Student: What is the target?

Tutor: Translation initiation factor IF-3, a protein that helps start bacterial protein synthesis, here from an unclassified Candidatus Omnitrophota organism. The site is a helical face bordered by strands and a loop.

Student: Here is the target: MNERIRISQVRVIGADGAQLGVMVPADAIKLAREQGLDLVEVAPQTTPPVCRIMDFNKFRYDEQRREREAKKKHHVAKLKEVKFKPHIEEHDYRVKLEMLKRFLMRGDQAKVTMVYRGRELAHTELGRRILDRLIEDLKAMSRVERNPMLDGRFMTMVFGPDRDKIKQLERQLARARQQVERAAKPASAGETGSSAASLRPAS

And the starting nanobody: QVQLVESGGGLVQPGRSLRLSCAASGYTVSSRSTAWYRQAPGKQRELVASISSTGWIFYADSVKGRFTISRDNGKNTVYLQMNSLKPEDTAVYYCNVGWQRYWGQGTQVTVSS

Structure prediction before any mutation:
């Protein structure tokens, strides 16, 4: 008779990348449990299926981060416009500055338009000072793509997102978020609906 | 912490010159805009001159051609050279960084016969 029924065998890769060979899932789960890790099916279509011993929570976190990074790479940059007046008050300046920051952090270009009323055209330097302030206040996430230029009653400039600076800010925000998540008990790590549900240790 | 110390004010006759200095600590003068403001008795504080981090310079119309703003990065100091002084230039002059956020104590300039 056929003694070669290889039901439920898996090829196991250790946490360090070492190939641990083919074994029954129960033994692979035991190995992962002994290390305080999980057994995760990484190549279910192979014969035998390939599993890896790893920290499933870290893997899921890393997958979610990779998905967010991929979405940013596929984002089509848009040109957002924000209008200013030469006599803008501090509160309104701050509101518009935060709008510009959000546009740039999403990867959009930001056009800033200083709108002069007729007689104000004799004193365009007042609006230019506001534009120079914006250069300083946005320096942590932007580069100037078009310098201020007067055309009719409008002085315009364009900021572009600076990818390296934005990555640095996002790392800082991610560390702060991770600290908050560790201090608060995570809501149950929600079931992701992955094939890994069939190969969890310790159940 | 940002600290600003103005100096160089005084009493002078019309037509003479003064040079004001703003010595800065807690930041690098090339990294931010620095401005000179002045306030005469009974008047609102007004912008006189500024130099941005990129080197762009502004002058109020009332001082253009007579005053010169400059920056010495080695001394971390911003200057205001005031030539052809008029009685209308009499005021307390303030150094400002951060778009009205950080102020020095001011230095008195009096132009009188």
């Amino acid at each position: 008779m056929n003694e070669r029924i290889r039901i439920s065998q898996v090829r196991v890769i250790g946490a360090d990348g070492a190939q641990l060979g083919v074994m029954v899932p129960a033994d692979a789960i035991k190995l992962a449990r002994e290390q305080g890790l999980d057994l995760v099916e990484v190549a279910p279509q192979t014969t035998p299926p390939v599993c890896r011993i790893m920290d499933f929570n870290k893997f899921r976190y890393d997958e979610q981060r990779r998905e967010r990074e991929a979405k940013k790479k596929h984002h089509v940059a848009k040109l957002k416009e924000v209008k200013f007046k030469p006599h803008i008050e501090e509160h309104d300046y701050r509101v518009k500055l935060e709008m510009l920051k959000r546009f740039l952090m999403r990867g959009d270009q930001a056009k800033v338009t200083m709108v002069y009323r007729g007689r104000e055209l004799a004193h365009t330097e007042l609006g230019r000072r506001i534009l120079d302030r914006l250069i300083e206040d946005l320096k942590a996430m932007s580069r100037v793509e078009r310098n201020p230029m007067l055309d009719g009653r409008f002085m315009t400039m364009v900021f572009g997102p600076d990818r390296d600076k934005i990555k640095q800010l996002e790392r800082q925000l991610a560390r702060a978020r991770q600290q908050v998540e560790r201090a608060a008990k995570p809501a149950s790590a929600g079931e992701t609906g992955s094939s890994a549900a069939s190969l969890r240790p310790a159940s | 912490q940002v600290q600003l110390v103005e100096s160089g004010g005084g009493l002078v006759q019309p037509g003479r010159s003064l040079r004001l200095s703003c010595a800065a600590s807690g930041y690098t003068v090339s990294s931010r805009s620095t401005a000179w403001y002045r306030q005469a008795p009974g008047k609102q504080r007004e912008l006189v001159a500024s130099i941005s981090s990129t080197g762009w310079i502004f002058y109020a119309d009332s001082v253009k051609g007579r005053f010169t703003i400059s920056r010495d990065n080695g001394k971390n100091t911003v200057y205001l050279q005031m030539n052809s002084l008029k009685p209308e230039d009499t005021a307390v002059y303030y150094c400002n960084v951060g778009w009205q956020r950080y102020w020095g104590q001011g230095t008195q300039v009096t132009v009188s016969s």

Tutor: Numbering is sequential along each chain. Substitutions are in the binder, and residues numbered above 113 are the target's. All structures and binding effects here come from computation, not measurement. The starting design, our first parent, has no reliably predicted binding position.

Student: Is the mutant with Trp56Phe and Phe58Arg in CDR2 and Trp99Asn in CDR3 worth pursuing?

Tutor: No, it is predicted to bind worse. Neither design docks convincingly, so contacts cannot say why.

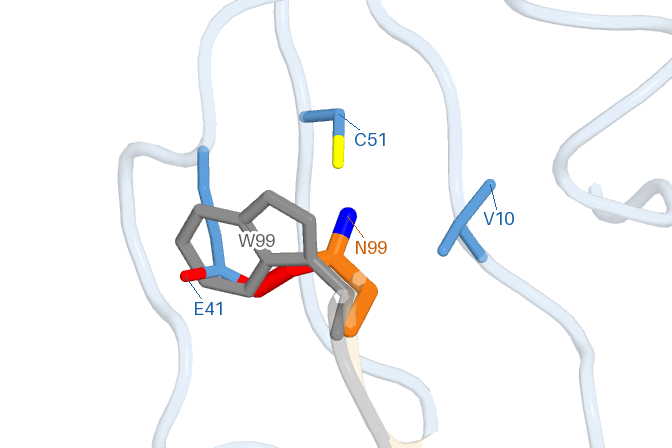
Trp99Asn near target Val10, Glu41 and Cys51, with the parent overlaid on the mutant's pose; old side chains are gray, new ones orange and target residues blue. Only one of the repeated predictions is pictured each time, with dashes for its possible hydrogen bonds; the text counts only contacts that most of the models share.

Student: Does Ser31Tyr in CDR1, with Trp56Glu and Phe58Tyr, weaken or strengthen association?

Tutor: It weakens it in the prediction, again without a dependable pose to interpret.

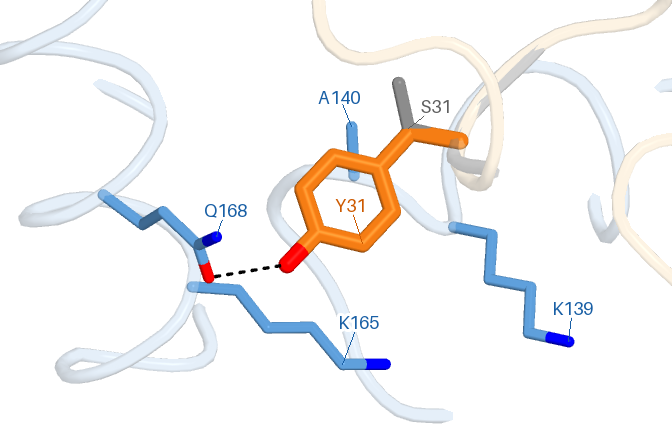
Ser31Tyr, overlaid near target Lys139, Ala140, Lys165 and Gln168.

Student: Is Thr54Ile in CDR2, with Gln100Thr in CDR3, likely to gain or lose affinity?

Tutor: It is predicted to lose affinity. Its placement stays uncertain, and the parent stands.

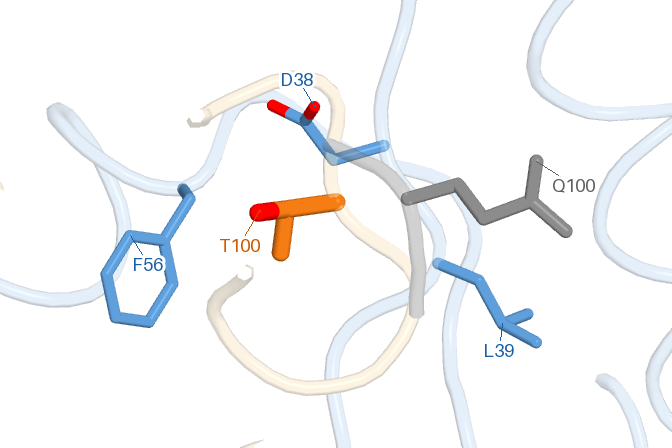
Gln100Thr, overlaid near target Asp38, Leu39 and Phe56.

Student: Are Ser52Gly and Ser53Thr in CDR2 worth pursuing?

Tutor: Not for binding, which is predicted to be about unchanged. There is still no credible interface.

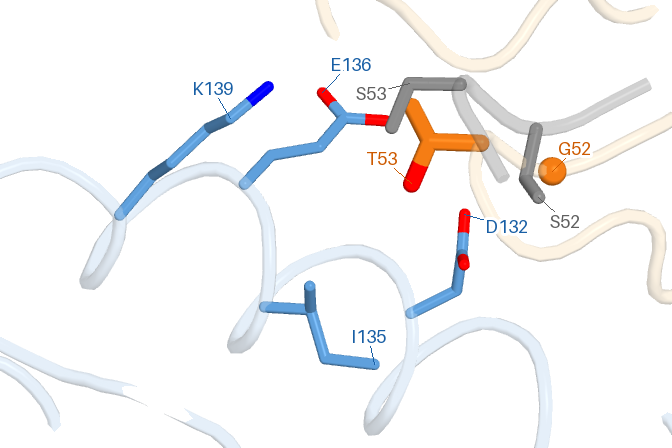
Ser52Gly and Ser53Thr near target Asp132, Ile135, Glu136 and Lys139.

Student: What do Ser33Tyr in CDR1, Ser52Asn and Thr54Ile do to association?

Tutor: They strengthen it greatly in the model, and a defined interface appears. Tyr33 lies against Asp132 and Glu136, with a backbone hydrogen bond to Glu136. Asn52 hydrogen-bonds to Asp132, its amide suiting a carboxylate. Ile54 rests on Ile135, Val144, Asn147 and Pro148, a largely nonpolar patch that plausibly prefers it to threonine. Yet Thr54Ile also appeared in a poorer mutant, so credit goes to the combination. This becomes the parent.

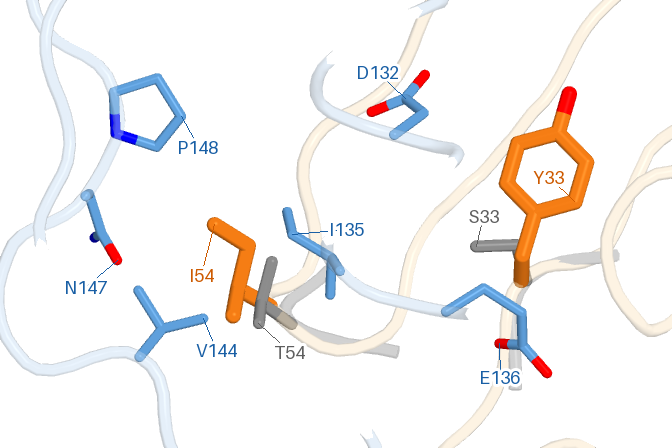
Thr54Ile and Ser33Tyr, overlaid near target Asp132, Ile135, Glu136 and Val144.

Student: Would Ser53Trp with Phe58Tyr gain or lose affinity?

Tutor: A large loss is predicted. In the parent, Ser53 grazes Ile135 and Lys139, and Phe58 leans on Glu125. The mutant has no trustworthy pose, and neither substitution can be singled out.

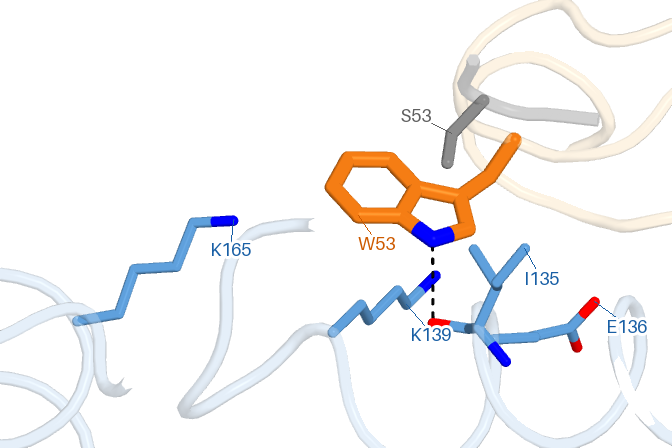
Ser53Trp near target Ile135, Glu136, Lys139 and Lys165.

Student: Is Tyr27Phe with Ser31Asn and Ser50Gln worth pursuing?

Tutor: No, predicted binding is far worse. The parent's Ser31 makes a backbone hydrogen bond to Lys139, while Tyr27 only brushes Glu136 and Ser50 brushes Asp132. Such light contacts do not explain why docking becomes uncertain.

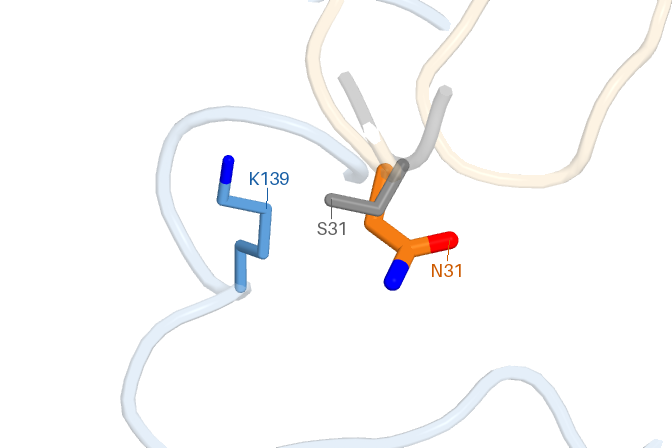
Ser31Asn near target Lys139.

Student: Do Ser31Leu, Ile54Ser and Gln100Asn weaken or strengthen association?

Tutor: They weaken it sharply in the prediction, leaving no settled pose. A small, polar serine probably cannot cover Ile135 and Val144 as Ile54 does. However, the changes at Ser31, beside Lys139, and Gln100, just reaching Arg129, may contribute.

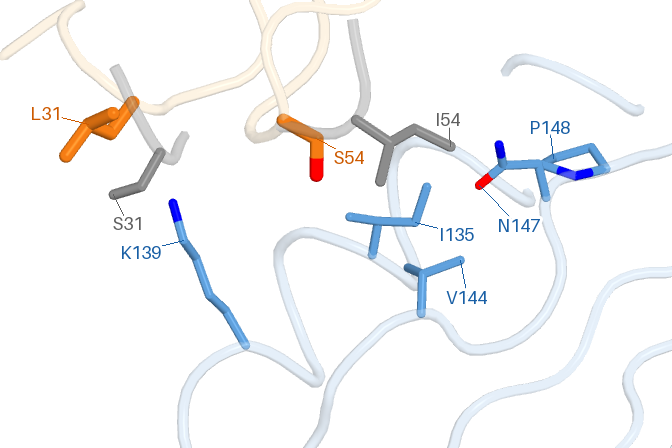
Ile54Ser and Ser31Leu near target Ile135, Lys139, Val144 and Pro148.

Student: How would you assess Gly98Ser with Gln100Thr in CDR3?

Tutor: It is expected to gain affinity. Gly98 hardly reaches Glu136, whereas Ser98 hydrogen-bonds to it, and a hydroxyl is a good donor for a carboxylate. Thr100 gives up a faint contact with Arg129. Elsewhere, Trp56 gains packing on Asp132, while Arg32 loses it on Lys139, and Leu47 and Trp99 on Arg129. The new bond is a plausible, though not isolated, cause. Both substitutions carry forward.

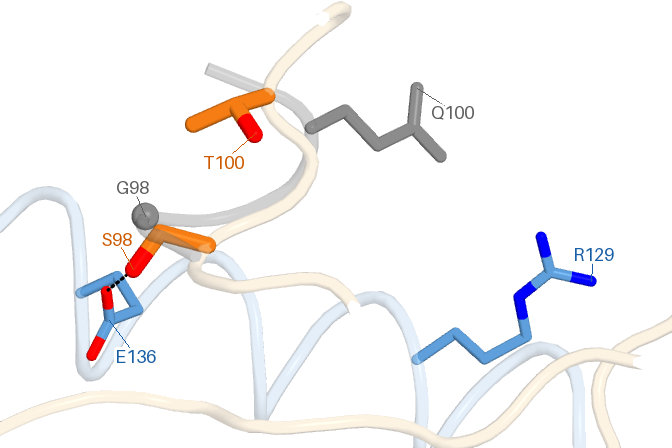
Gly98Ser and Gln100Thr near target Arg129 and Glu136.

Student: Is Tyr33Ile with Trp56Thr and Phe58Tyr worth pursuing?

Tutor: No, it is predicted to bind far worse, with no clear pose. The parent's Trp56 spans Arg128, Leu131, Asp132, Pro148 and Met155. Replacing that broad ring, and Tyr33's over Asp132 and Glu136, with small branched side chains probably removes too much surface.

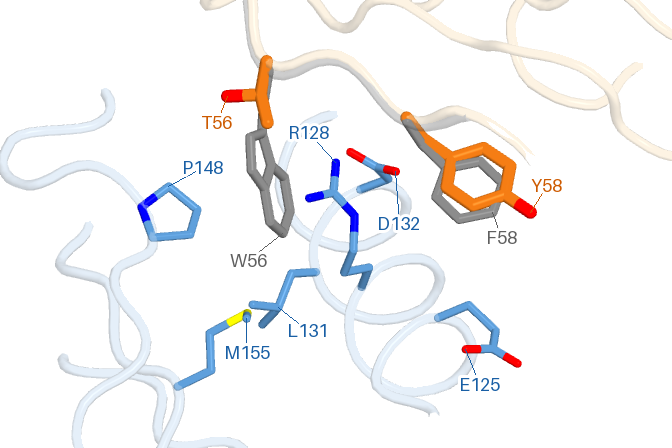
Trp56Thr and Phe58Tyr on the parent's pose, near target Glu125, Arg128, Leu131 and Met155.

Student: What happens to association with Trp56Met and Phe58Gln?

Tutor: It weakens greatly in the model, although a pose survives. Met56 reaches only Asn147 and Pro148, while Gln58 keeps Phe58's contacts with Glu125 and Arg128. Asn52 gains packing on Asp132 and Ser53 on Glu136, but Tyr33 stops packing on Glu136, and Ile57 loses its backbone hydrogen bond to Arg128. I infer that a slender chain cannot fill tryptophan's place.

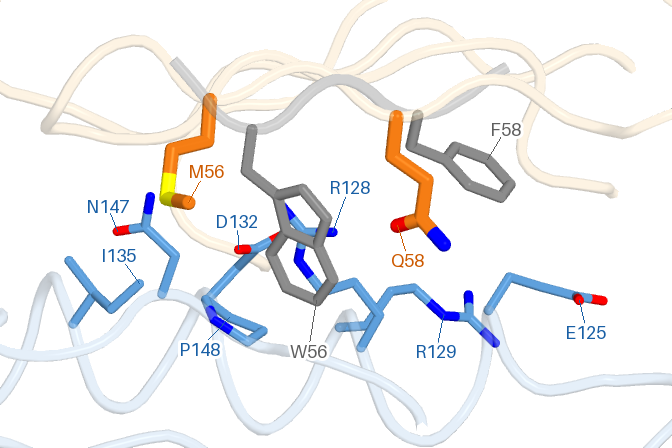
Trp56Met and Phe58Gln near target Glu125, Arg128, Asn147 and Pro148.

Student: Should Asn52Gly with Trp56Phe gain or lose affinity?

Tutor: A large loss is predicted, and the pose becomes unreliable. Glycine has no side chain to bond with Asp132, and phenylalanine offers less surface than tryptophan. Either could be responsible.

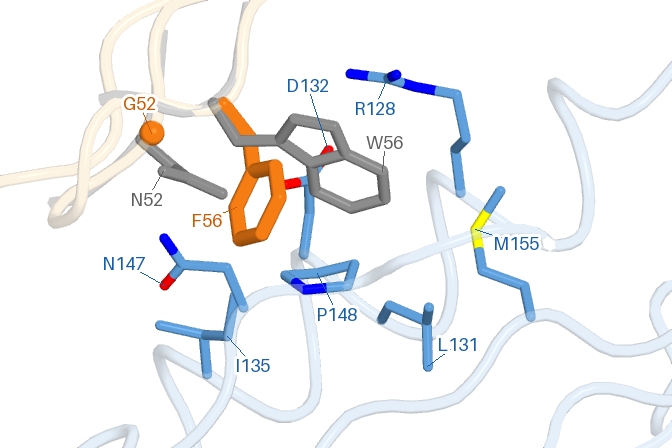
Trp56Phe and Asn52Gly on the parent's pose, near target Leu131, Asp132, Pro148 and Met155.

Student: Is Ser31Asp with Tyr33His worth pursuing?

Tutor: Not for binding; the prediction is about level. Asp31 trades the backbone bond to Lys139 for packing and a salt bridge. His33 keeps the packing on Asp132 and the backbone bond to Glu136, and adds a hydrogen bond to Asp132, but no longer packs on Glu136. Gains and losses may cancel, and the parent stays.

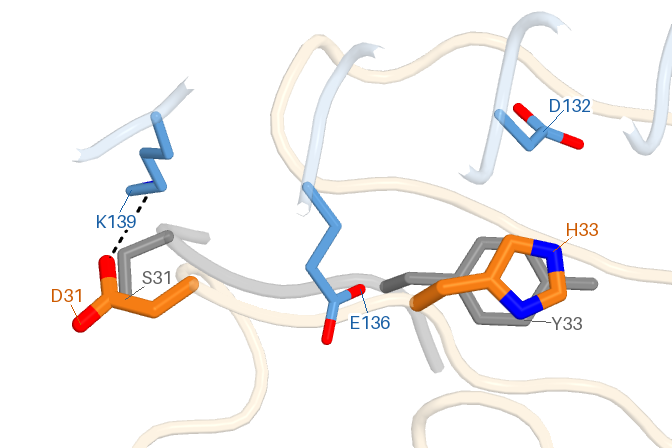
Tyr33His and Ser31Asp near target Asp132, Glu136 and Lys139.

Student: Does Arg32Tyr with Phe58Tyr weaken or strengthen association?

Tutor: It weakens it greatly in the prediction, with no firm placement. The parent's Arg32 only skims Glu136, but its positive charge may suit that acidic neighbor. Position 58, against Glu125 and Arg128, changes too, so the cause stays open.

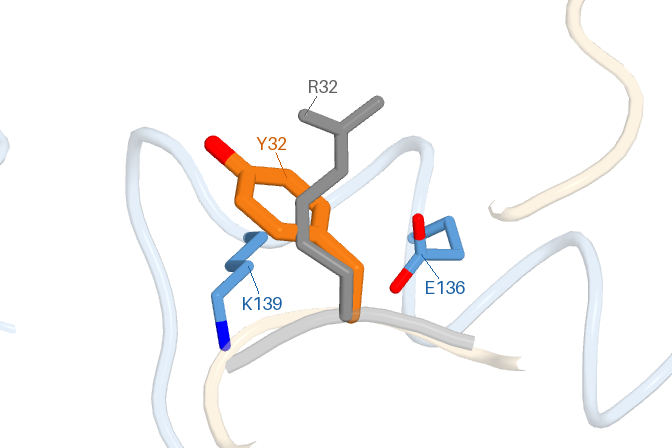
Arg32Tyr on the parent's pose, near target Glu136 and Lys139.

Student: What is the outlook for Ser31Glu with Ser53Trp?

Tutor: A gain in affinity is predicted. Where Ser53 makes glancing contact, Trp53 packs on Ile135 and Lys139 and hydrogen-bonds to Ile135's backbone. An indole suits both jobs, with a nonpolar face and an NH donor. Trp56 also gains contact with Ile135. Glu31 loses the backbone bond to Lys139 and scarcely touches it, though their charges are complementary. Ser53Trp fared badly alongside Phe58Tyr in an earlier parent, so context seems to matter. This is the new parent.

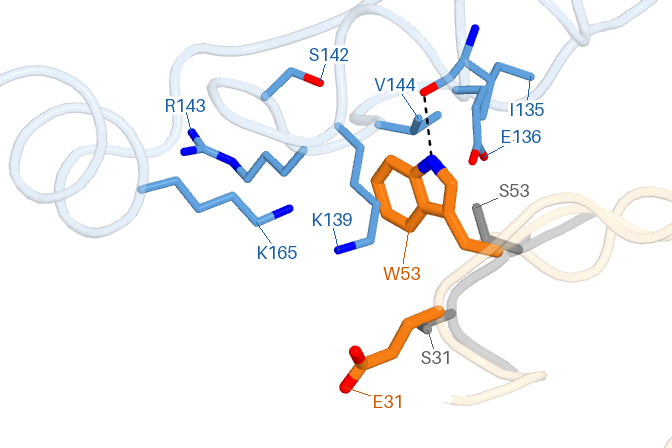
Ser53Trp and Ser31Glu near target Ile135, Glu136, Lys139 and Val144.

Student: Is Glu31Arg with Ser98Gln worth pursuing?

Tutor: No, predicted binding is far worse and the pose is in doubt. Arginine would put a positive charge near Lys139, and glutamine may be too long to reproduce Ser98's bond to Glu136.

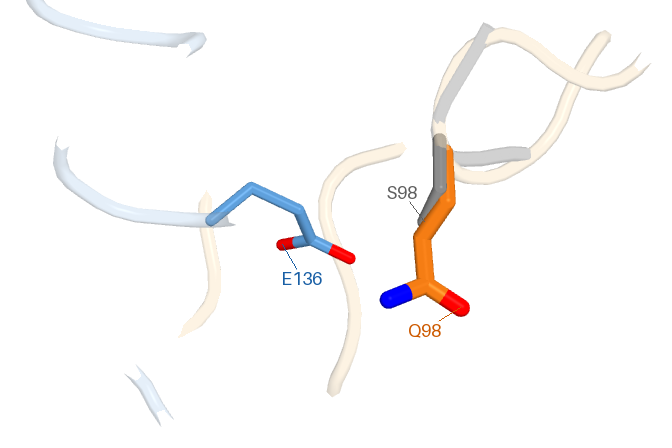
Ser98Gln on the parent's pose, near target Glu136.

Student: How do Ser50Arg and Phe58Tyr affect association?

Tutor: They weaken it severely in the model, and no convincing pose remains. Ser50 sits just within reach of Asp132. Arginine's charge might suit that partner, but perhaps its bulk does not fit.

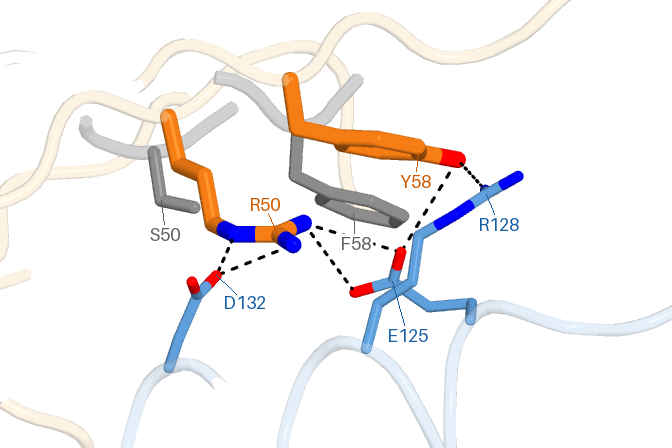
Phe58Tyr and Ser50Arg near target Glu125, Arg128 and Asp132.

Student: Is Phe58Tyr with Arg101Asp in CDR3 likely to gain or lose affinity?

Tutor: Likely neither; predicted affinity holds. Tyr58 packs on Glu125 and Arg128 as Phe58 does, position 101 makes no lasting contact either way, and Glu31 gains packing on Lys139. So tyrosine can fit at 58, and it need not explain the earlier losses. The parent stays.

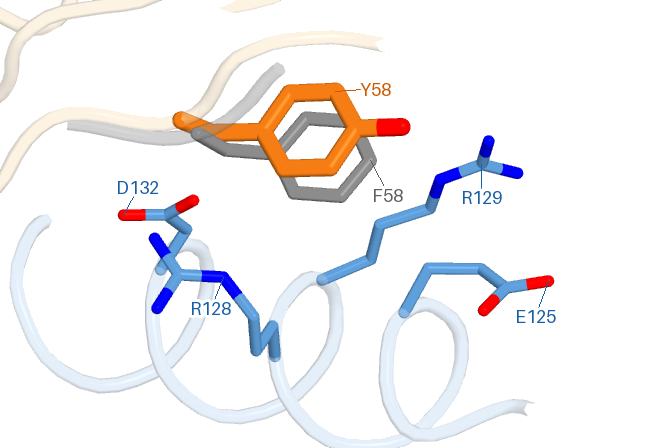
Phe58Tyr near target Glu125, Arg128, Arg129 and Asp132.

Student: Which design is best overall?

Tutor: The one carrying Ser31Glu, Ser33Tyr, Ser52Asn, Ser53Trp, Thr54Ile, Gly98Ser and Gln100Thr, with a confident interface and far better predicted binding than the start: QVQLVESGGGLVQPGRSLRLSCAASGYTVSERYTAWYRQAPGKQRELVASINWIGWIFYADSVKGRFTISRDNGKNTVYLQMNSLKPEDTAVYYCNVSWTRYWGQGTQVTVSS

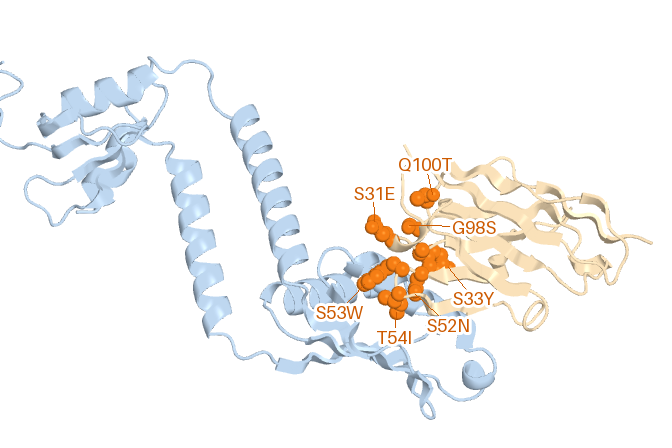
The final complex, with the target pale blue, the binder pale orange and substituted side chains as orange spheres.

Student: What does this target want from a binder?

Tutor: The predictions favor broad, nonpolar coverage from CDR2: Trp53 on Ile135 and Lys139, Ile54 on Ile135 and Val144, and Trp56 across Leu131, Pro148, Met155 and their neighbors. Phenylalanine or tyrosine at 58 lies against Glu125 and Arg128, and Ile57 adds a backbone bond to Arg128.

Around the acidic Asp132 and Glu136, they favor rings at 33 and 99, hydrogen bonds from Asn52 and Ser98, and Arg32, which forms a salt bridge with Glu136 in the final model. Position 31 tolerates an acid near Lys139.

They argue against shrinking 54 or 56, enlarging 50, lengthening Ser98 or placing a positive charge at 31, though each was changed only in combination. The binder's Asp61 also sits near the like-charged Glu125, a possible repulsion that remains untested.